# Mutations in a minibinder against TsaB

The target is the tRNA threonylcarbamoyladenosine biosynthesis protein TsaB from an Actinomycetes bacterium.

Target sequence: MNEYVLALDTATTRTSVALLDGATTLIEVSHDGATGHGEALPRLAAEALGQISPEQLRAISVGIGPGPFTGLRVGIAFARSMAWALEISVVGVCTLDALARDYVLQEPELSGDFAVSTDARRKEVYWAVYDRVGNRKGDPIVTRSSEISGDLLALPTIGSGAALYPQDFTAHCAPVFPTASSIGRLGFEKLASGELLSTEPLYLRRPDAIPPISPAAVAR

Starting binder: DDSFADVDAEIIGEDIVILLKDIIDFIKKQEDQGVNSKAIKFMKWILKVLIKKIIKFREDRRDDDDDD

This is the structural model for those sequences.
Amino acid sequence: MNEYVLALDTATTRTSVALLDGATTLIEVSHDGATGHGEALPRLAAEALGQISPEQLRAISVGIGPGPFTGLRVGIAFARSMAWALEISVVGVCTLDALARDYVLQEPELSGDFAVSTDARRKEVYWAVYDRVGNRKGDPIVTRSSEISGDLLALPTIGSGAALYPQDFTAHCAPVFPTASSIGRLGFEKLASGELLSTEPLYLRRPDAIPPISPAAVAR
Amino acid sequence: DDSFADVDAEIIGEDIVILLKDIIDFIKKQEDQGVNSKAIKFMKWILKVLIKKIIKFREDRRDDDDDD
């Protein structure tokens, strides 16, 4: 029987949606234009579903970042609300993990560790290390590329952060952006394994960087 | 501390309002331009399903006080 999953990611500048049957991508669509995620996402979801009725969906899988706050909320809100309306599961997937899965699928002869580095703005990157099958070795961090040890910088490194800082990521390579297909693959695997399905956003750059005191209090 | 249950109830409420507003704005903008697309039909379907669920949710809360 079919295991239809609608997958989506809004953690980058790209709005991405895919329809999967288990691990197999049936349709994948994306948008990079000036239109924001809120306008693009419903259109792309309709396109991705094609002839499949939404009631046939098994689950919805959504990228939870790390990434820009406003974009991330759009995708997560869409996924949670649609899953609630359809009375199906919603699954959160780390966006870096999806990039790692894309790389593993692209590189069937991969023999060692690699890294994922995405743009975190303010001259920082989101960064994590993965083994050759795409399992993350520890939690993602936010850091300056210059503060990562030379041995780790020399690893093959994918993602937009690696492309932005080639002076540090000397073995940077494609892919640069995650696919919604790999968001879907990982979400389906989490459902099958009984893993925690949390859709809580990954806010690695914490609100603690915002002063807890009002501007008026600071001006005193 | 059952943060899963609390988060679902609060987030579902906010998420529904955000989604409803975005869907309505999308439909209105497209129909003002004379577009009648597959995306508009899909978004209208989501609206219908969401409205039905909200009505049922409110009816279930009212059953504490009323006879059928």

All structures and outcomes here are computed predictions, and none has been tested experimentally.

## Trial 1: K38Q

Against the running best, here the starting binder, the K38Q variant ties on predicted affinity. Lys38, in the binder's second helix, hydrogen bonds to the backbone of target Gly50. Glutamine is shorter and uncharged but can still donate a hydrogen bond. The variant's placement is too uncertain to show whether it does, and Lys38 stays.

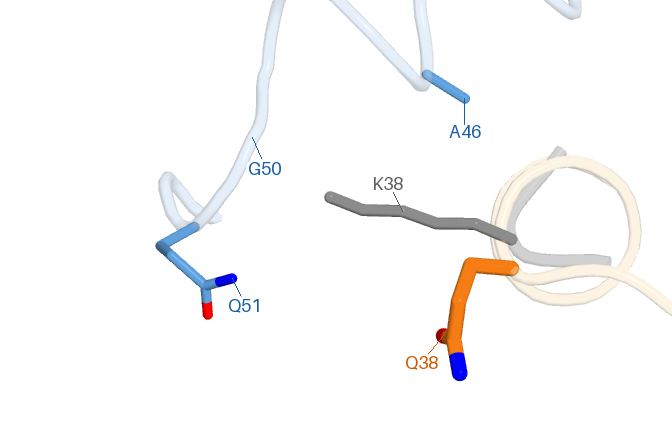
K38Q laid onto the earlier pose near target Ala46, Gly50 and Gln51, with the old side chain gray, the new one orange and target residues blue. Here and below, any dashes link polar atoms that lie close in one sampled model; the description keeps to bonds found in a majority of the models.

## Trial 2: D15N+I16L

In this binder, D15N+I16L does not appreciably alter predicted binding. In the first helix, Asp15 forms a salt bridge with target Arg80, while neutral Asn15 hydrogen bonds to target Arg73 instead. Ile16 rests on target Trp84, which Leu16 only grazes. The binder shifts and trades contacts elsewhere too, so gains may offset losses. Neither mutation is kept.

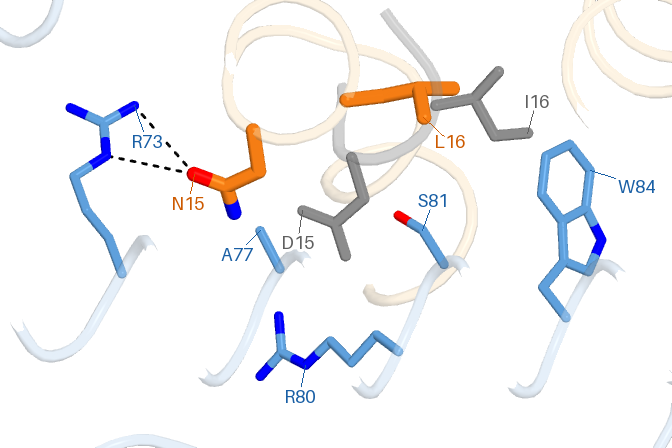
D15N+I16L with target Arg73, Ala77, Arg80, Ser81 and Trp84.

## Trial 3: F42H

Versus the running best, F42H is predicted to bind better. Phe42, in the second helix, lies against target Ala45, Ala46, Leu49, Pro54 and Met82. Histidine keeps the Pro54 contact and hydrogen bonds to the target backbone at Leu49 and Ile52. A polar ring plausibly suits this spot because it can satisfy backbone groups that phenylalanine cannot.

The pose also shifts, bringing binder Asp22 against target Gly38, and binder Phe26 against target Arg43 and Ala46, which may contribute. F42H is carried forward.

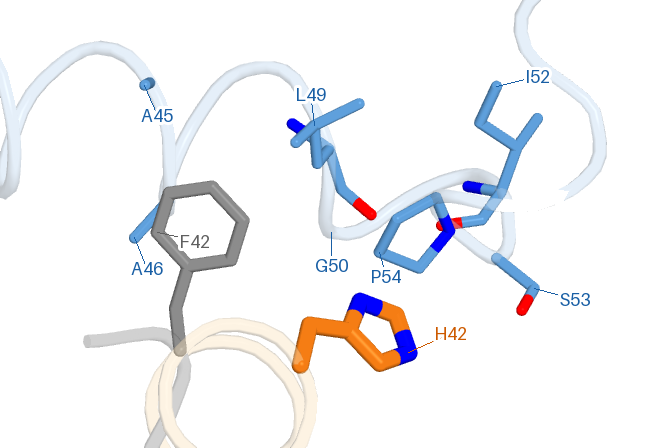
F42H with target Ala45, Ala46, Leu49, Ile52 and Pro54.

## Trial 4: I23R+L50R

For the I23R+L50R variant, predicted binding to the target deteriorates sharply. Ile23, in the first helix, lightly brushes target Pro42, and Leu50, in the second, sits against target Trp84 and Ala85. No reliable pose emerges with the arginines. Putting charges on these nonpolar surfaces is probably costly, though the trial cannot divide the loss between them. Both are dropped.

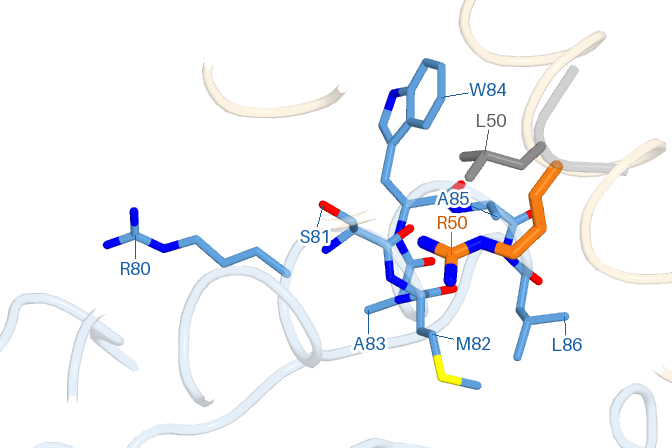
L50R laid onto the earlier pose, with target Ser81, Trp84 and Ala85.

## Trial 5: I54L

Against the running best, the I54L variant comes out about even on predicted affinity. Ile54, in the second helix, leans on target Trp84. Leucine is equally large and hydrophobic but branches differently, and hardly reaches the ring. The snugness of this contact seems to matter little, and Ile54 stays.

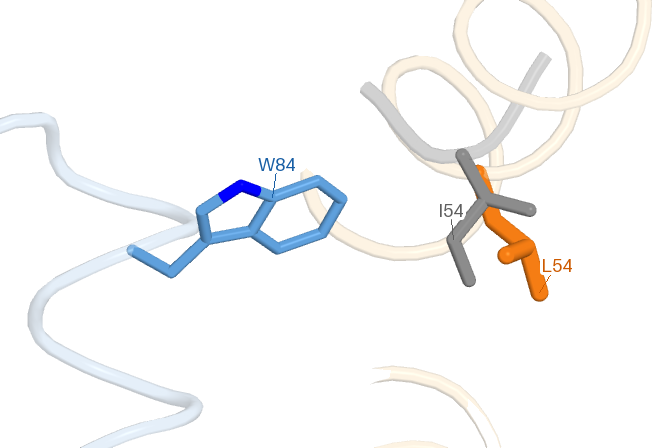
I54L beside target Trp84.

## Trial 6: D22E+A39R

In this binder, D22E+A39R reduces predicted binding. Asp22, in the first helix, meets target Gly38, and Ala39, in the second, meets target Ala46. Both mutations lengthen a side chain that faces a small target residue, so crowding is possible. The variant's pose is uncertain, however, and neither mutation can be singled out. The pair is discarded.

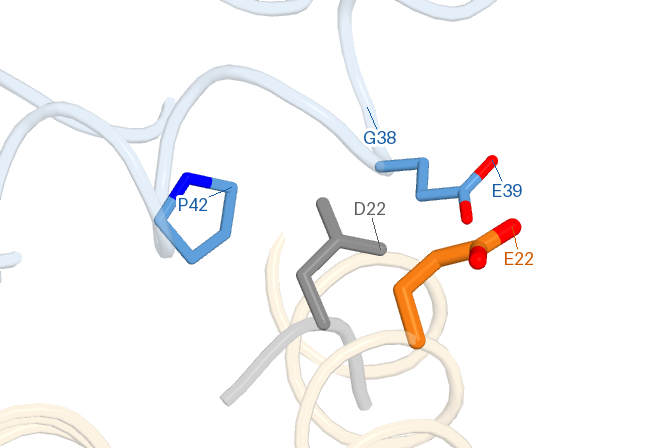
D22E with target Gly38, Glu39 and Pro42.

## Trial 7: M43G

Versus the running best, M43G is predicted to bind far worse. Met43, in the second helix, covers target Pro42 and Ala46, and the glycine variant has no dependable pose. Glycine removes that hydrophobic cover entirely and also tends to loosen helices. Either effect could explain the loss, and Met43 is retained.

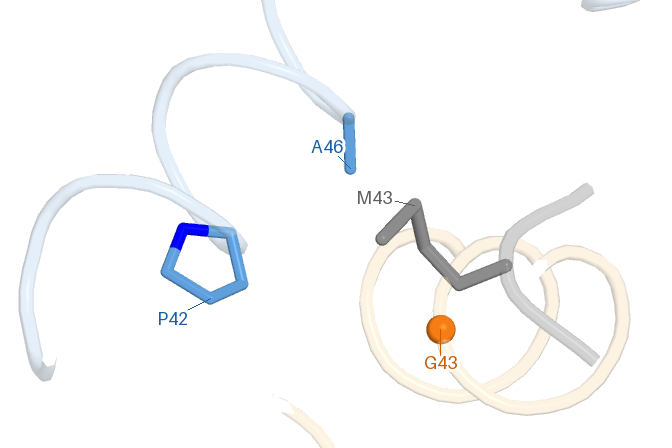
M43G with target Pro42 and Ala46.

## Trial 8: I54M

For the I54M variant, binding to the target probably persists unchanged. Flexible methionine lies against target Trp84 as isoleucine does. Elsewhere, binder Lys38 gains a hydrogen bond to target Gln51, while binder His42 loses its bond to the backbone of target Leu49. Together with I54L, this suggests that position 54 accepts a range of medium-sized hydrophobic side chains. Ile54 remains.

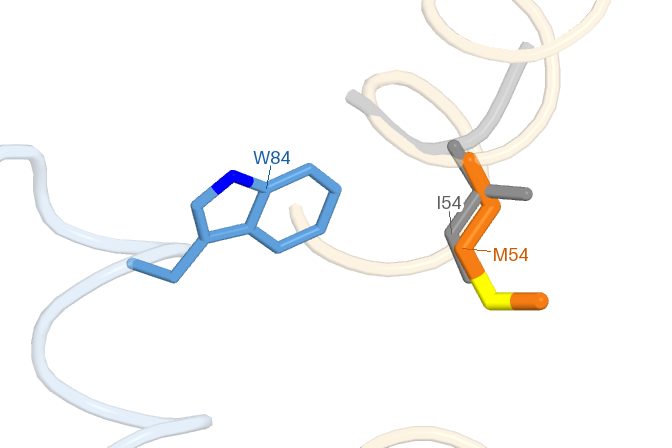
I54M beside target Trp84.

## Trial 9: D15E+L19Q

Against the running best, the D15E+L19Q variant ties on modelled affinity. In the current pose, binder Asp15 forms salt bridges with target Arg73 and Arg80, and the longer Glu15 keeps only the latter. One turn along the first helix, Leu19 contacts target Phe78 and Ser81, whereas Gln19 contacts Ala77 and Phe78. This stretch appears to tolerate some change in length and polarity, but neither mutation is adopted.

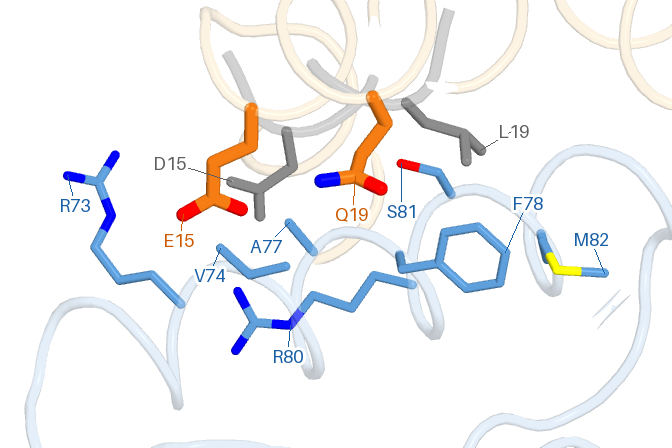
D15E+L19Q with target Arg73, Ala77, Phe78, Arg80 and Ser81.

## Trial 10: L50N

In this binder, L50N greatly reduces predicted binding. Leu50 gives target Trp84 and Ala85 a nonpolar partner, and with the small, polar asparagine the binder cannot be placed reliably. This single mutation shows how sensitive the position is. With the earlier failure of I23R+L50R, it suggests that a hydrophobic side chain is needed here. Leu50 stays.

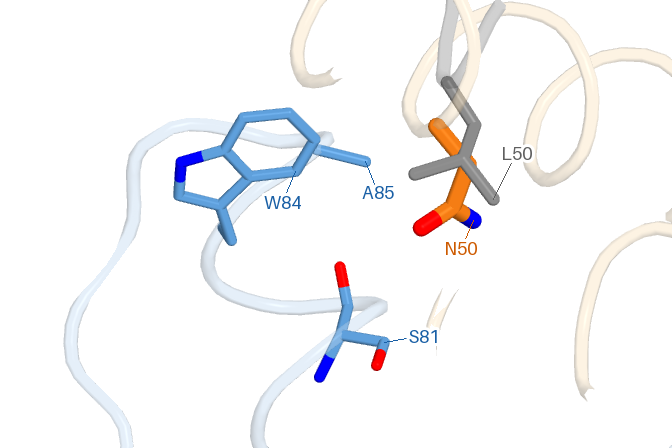
L50N laid onto the earlier pose, with target Ser81, Trp84 and Ala85.

## Trial 11: E14R

Versus the running best, E14R is predicted to bind about equally well. Glu14, in the first helix, forms a salt bridge with target Arg73, and the mutation leaves two positive charges close together. The contacts alone would suggest a penalty, so this pairing probably contributes little, perhaps because water screens it. Glu14 is kept.

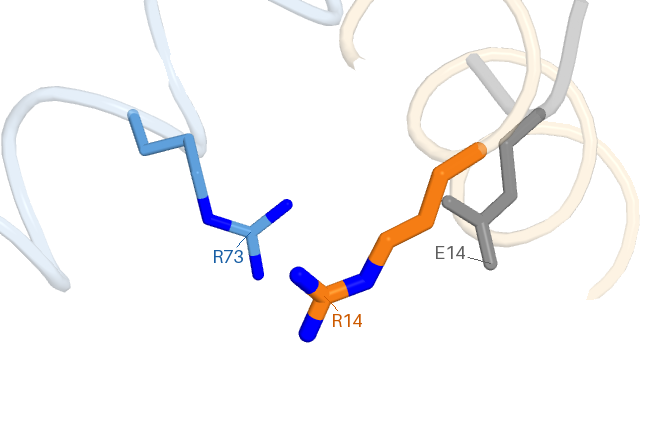
E14R beside target Arg73.

## Trial 12: V7L+V49R

For the V7L+V49R variant, predicted binding to the target improves greatly. Position 7, in the first helix, has no persistent target contact as either valine or leucine. In the second helix, Val49 rests on target Ala85, whereas Arg49 hydrogen bonds to that residue's backbone. Ala85 lies near the end of a target helix, where free carbonyls often welcome a donor such as arginine.

Meanwhile, binder Asp15 settles against target Arg73, and binder Lys53 loses its contact with target Ala85 and its bond to the backbone of target Trp84. Arg49 is the likelier source of the gain, but this trial does not separate the mutations. Both are carried forward.

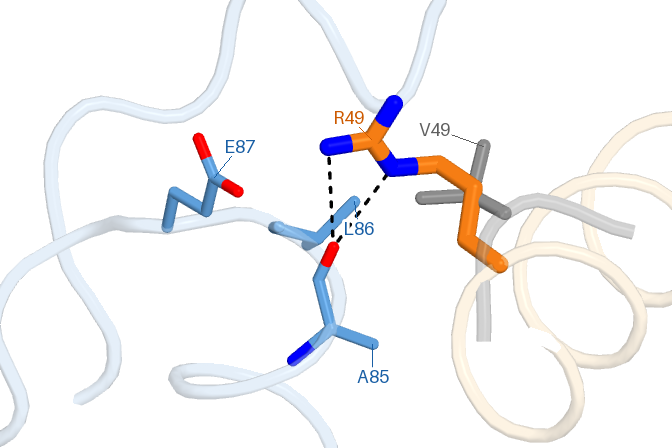
V49R with target Ala85, Leu86 and Glu87.

## Trial 13: I11D

Against the running best, the I11D variant loses on predicted affinity. Ile11, in the first helix, lies against target Arg80 and Ser81. Aspartate might seem a natural partner for that arginine, but it makes no lasting target contact. The binder shifts, and its Asp15 and Ile23 lose their packing against target Arg73 and Pro42, respectively. Nonpolar bulk here may help seat the helix, and Ile11 stays.

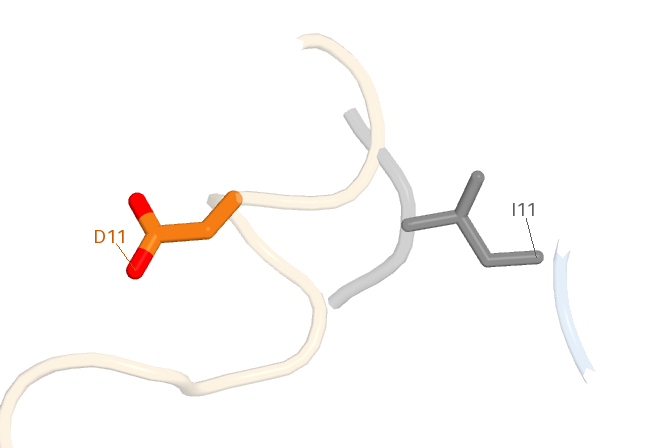
I11D with the old binder laid onto the new pose, where no target residue is close enough to be drawn.

## Trial 14: K53H

In this binder, K53H weakens predicted binding. Lys53, in the second helix, lies along target Trp84 and forms a salt bridge with target Glu87. Histidine hydrogen bonds to Glu87 and the Trp84 backbone and also touches target Ala85, while binder Arg49 picks up a salt bridge to Glu87. The richer contacts do not explain the loss, though lysine's reach and dependable charge may simply suit this site better. Lys53 is retained.

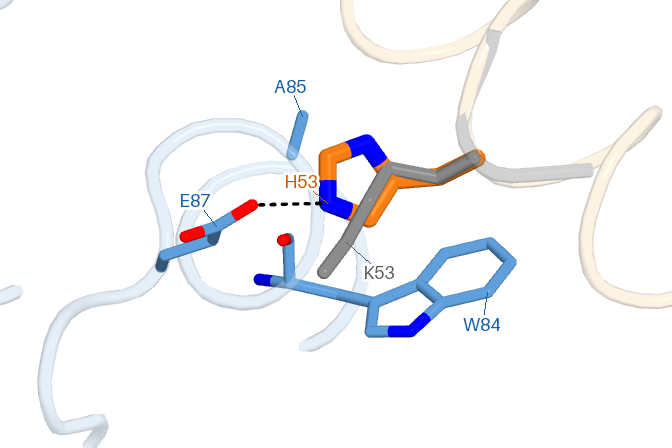
K53H with target Trp84, Ala85 and Glu87.

## Trial 15: R49I

Versus the running best, R49I is predicted to bind much worse. Isoleucine replaces the hydrogen bond to the backbone of target Ala85 with simple packing, much like the original valine. Binder His42 also loses its bond to target Leu49, and new polar contacts from the first helix to target Arg80 and Ser81 do not compensate. Because Leu7 is still present, the result supports Arg49 as the main source of the earlier gain. Arg49 stays.

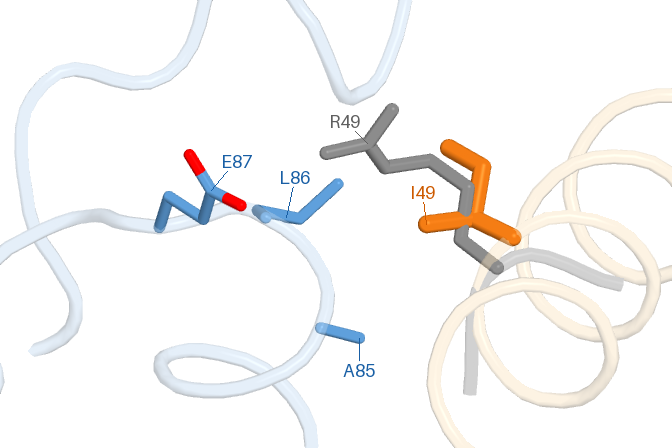
R49I with target Ala85, Leu86 and Glu87.

## Trial 16: I12F+A39R

For the I12F+A39R variant, binding to the target probably deteriorates. Ile12, in the first helix, touches target Trp84, but the larger Phe12 finds no stable target partner. Arg39 keeps alanine's contact with target Ala46 and extends to Glu47 without forming a salt bridge. A39R has now appeared in two losing pairs, which makes it suspect, although it has not been tried alone. Neither mutation is kept.

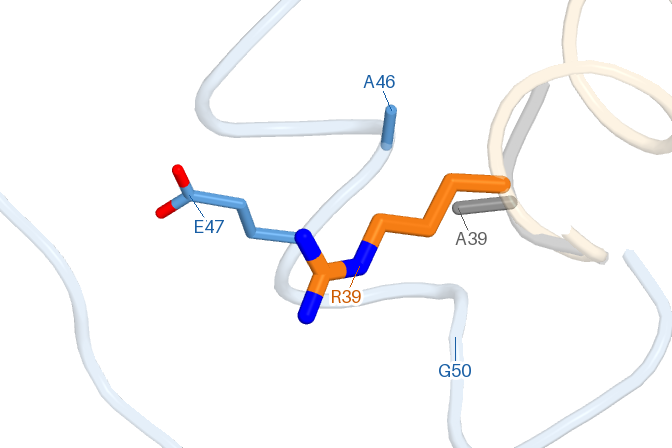
A39R with target Ala46, Glu47 and Gly50.

## Trial 17: E14L

Against the running best, the E14L variant is roughly level on predicted affinity. Leucine gives up the salt bridge and only skims target Arg73, while binder Arg49 gains packing against target Ala85. Acidic, basic and nonpolar residues have all fared similarly at position 14, so its salt bridge looks dispensable. Glu14 remains.

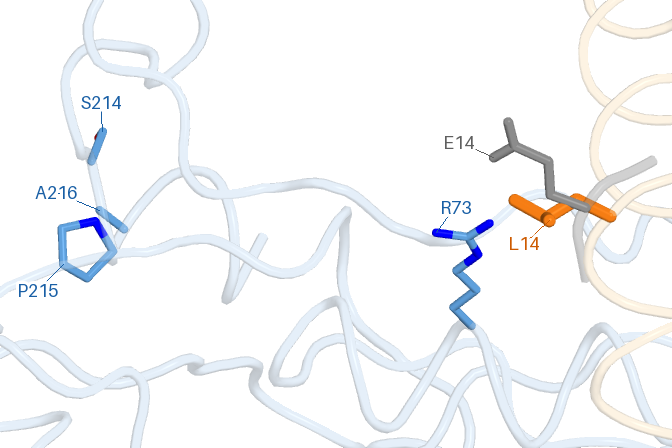
E14L with target Arg73, Ser214, Pro215 and Ala216.

## Trial 18: A39G

In this binder, A39G boosts predicted binding. Ala39 presses on target Ala46, whereas glycine makes only glancing contact with target Ala46, Leu49 and Gly50. New packing appears elsewhere: binder Ile23 meets target Phe78, binder Met43 meets target Met82, and binder Ile46 meets target Leu86. Binder Ile16 loses touch with target Trp84.

Removing the methyl group may let the helices settle more closely onto the target, which would also fit the poor showing of both Arg39 variants. A39G is carried forward.

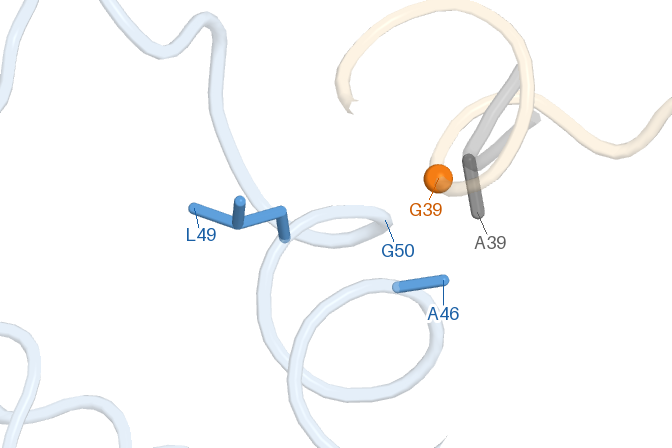
A39G with target Ala46, Leu49 and Gly50.

## The best design

The best design overall carries V7L+A39G+F42H+V49R. It is predicted to bind far better than the starting binder, and its interface is modelled with confidence.

Final binder: DDSFADLDAEIIGEDIVILLKDIIDFIKKQEDQGVNSKGIKHMKWILKRLIKKIIKFREDRRDDDDDD

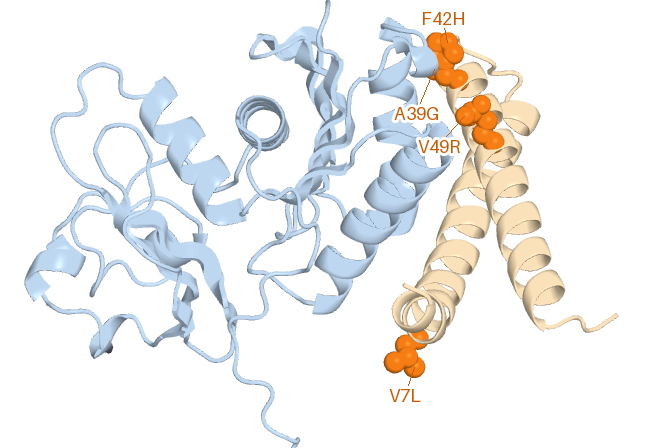
The final complex, with the target pale blue, the binder pale orange and the side chains that differ from the start as orange spheres.

## What this target wants from a binder

The predictions favor a hydrophobic center, supplied largely by the binder's second helix. Leu50 against target Trp84 and Ala85, and Met43 against target Ala45, Ala46 and Met82, have the clearest support. Binder Trp45 and Ile46 cover target Pro54 and Leu86, and binder Phe57 joins Ile54 on target Trp84. From the first helix, Leu19, Ile23 and Phe26 span target Phe78, Pro42 and Ala46. Trp45, Ile46, Phe57 and Phe26 were never mutated, so their roles rest on the modelled structure alone.

Around that center, the predictions favor side chains that hydrogen bond to the target's backbone: binder His42 to Leu49 and Ile52, and binder Arg49 to Ala85. They also prefer glycine at binder position 39, lysine over histidine at 53 beside target Glu87, and isoleucine over aspartate at 11. Binder position 14 is permissive, 54 accepts similar hydrophobic residues, and 15, 16 and 19 tolerate the paired mutations tried.

The changes to avoid, on these predictions, are a polar or charged residue at binder position 50, removal of the side chain at 43, a branched hydrophobic residue at 49 and probably bulk at 39. Extra contacts alone are a poor guide, and salt bridges to target Arg73 appear to offer little predicted affinity.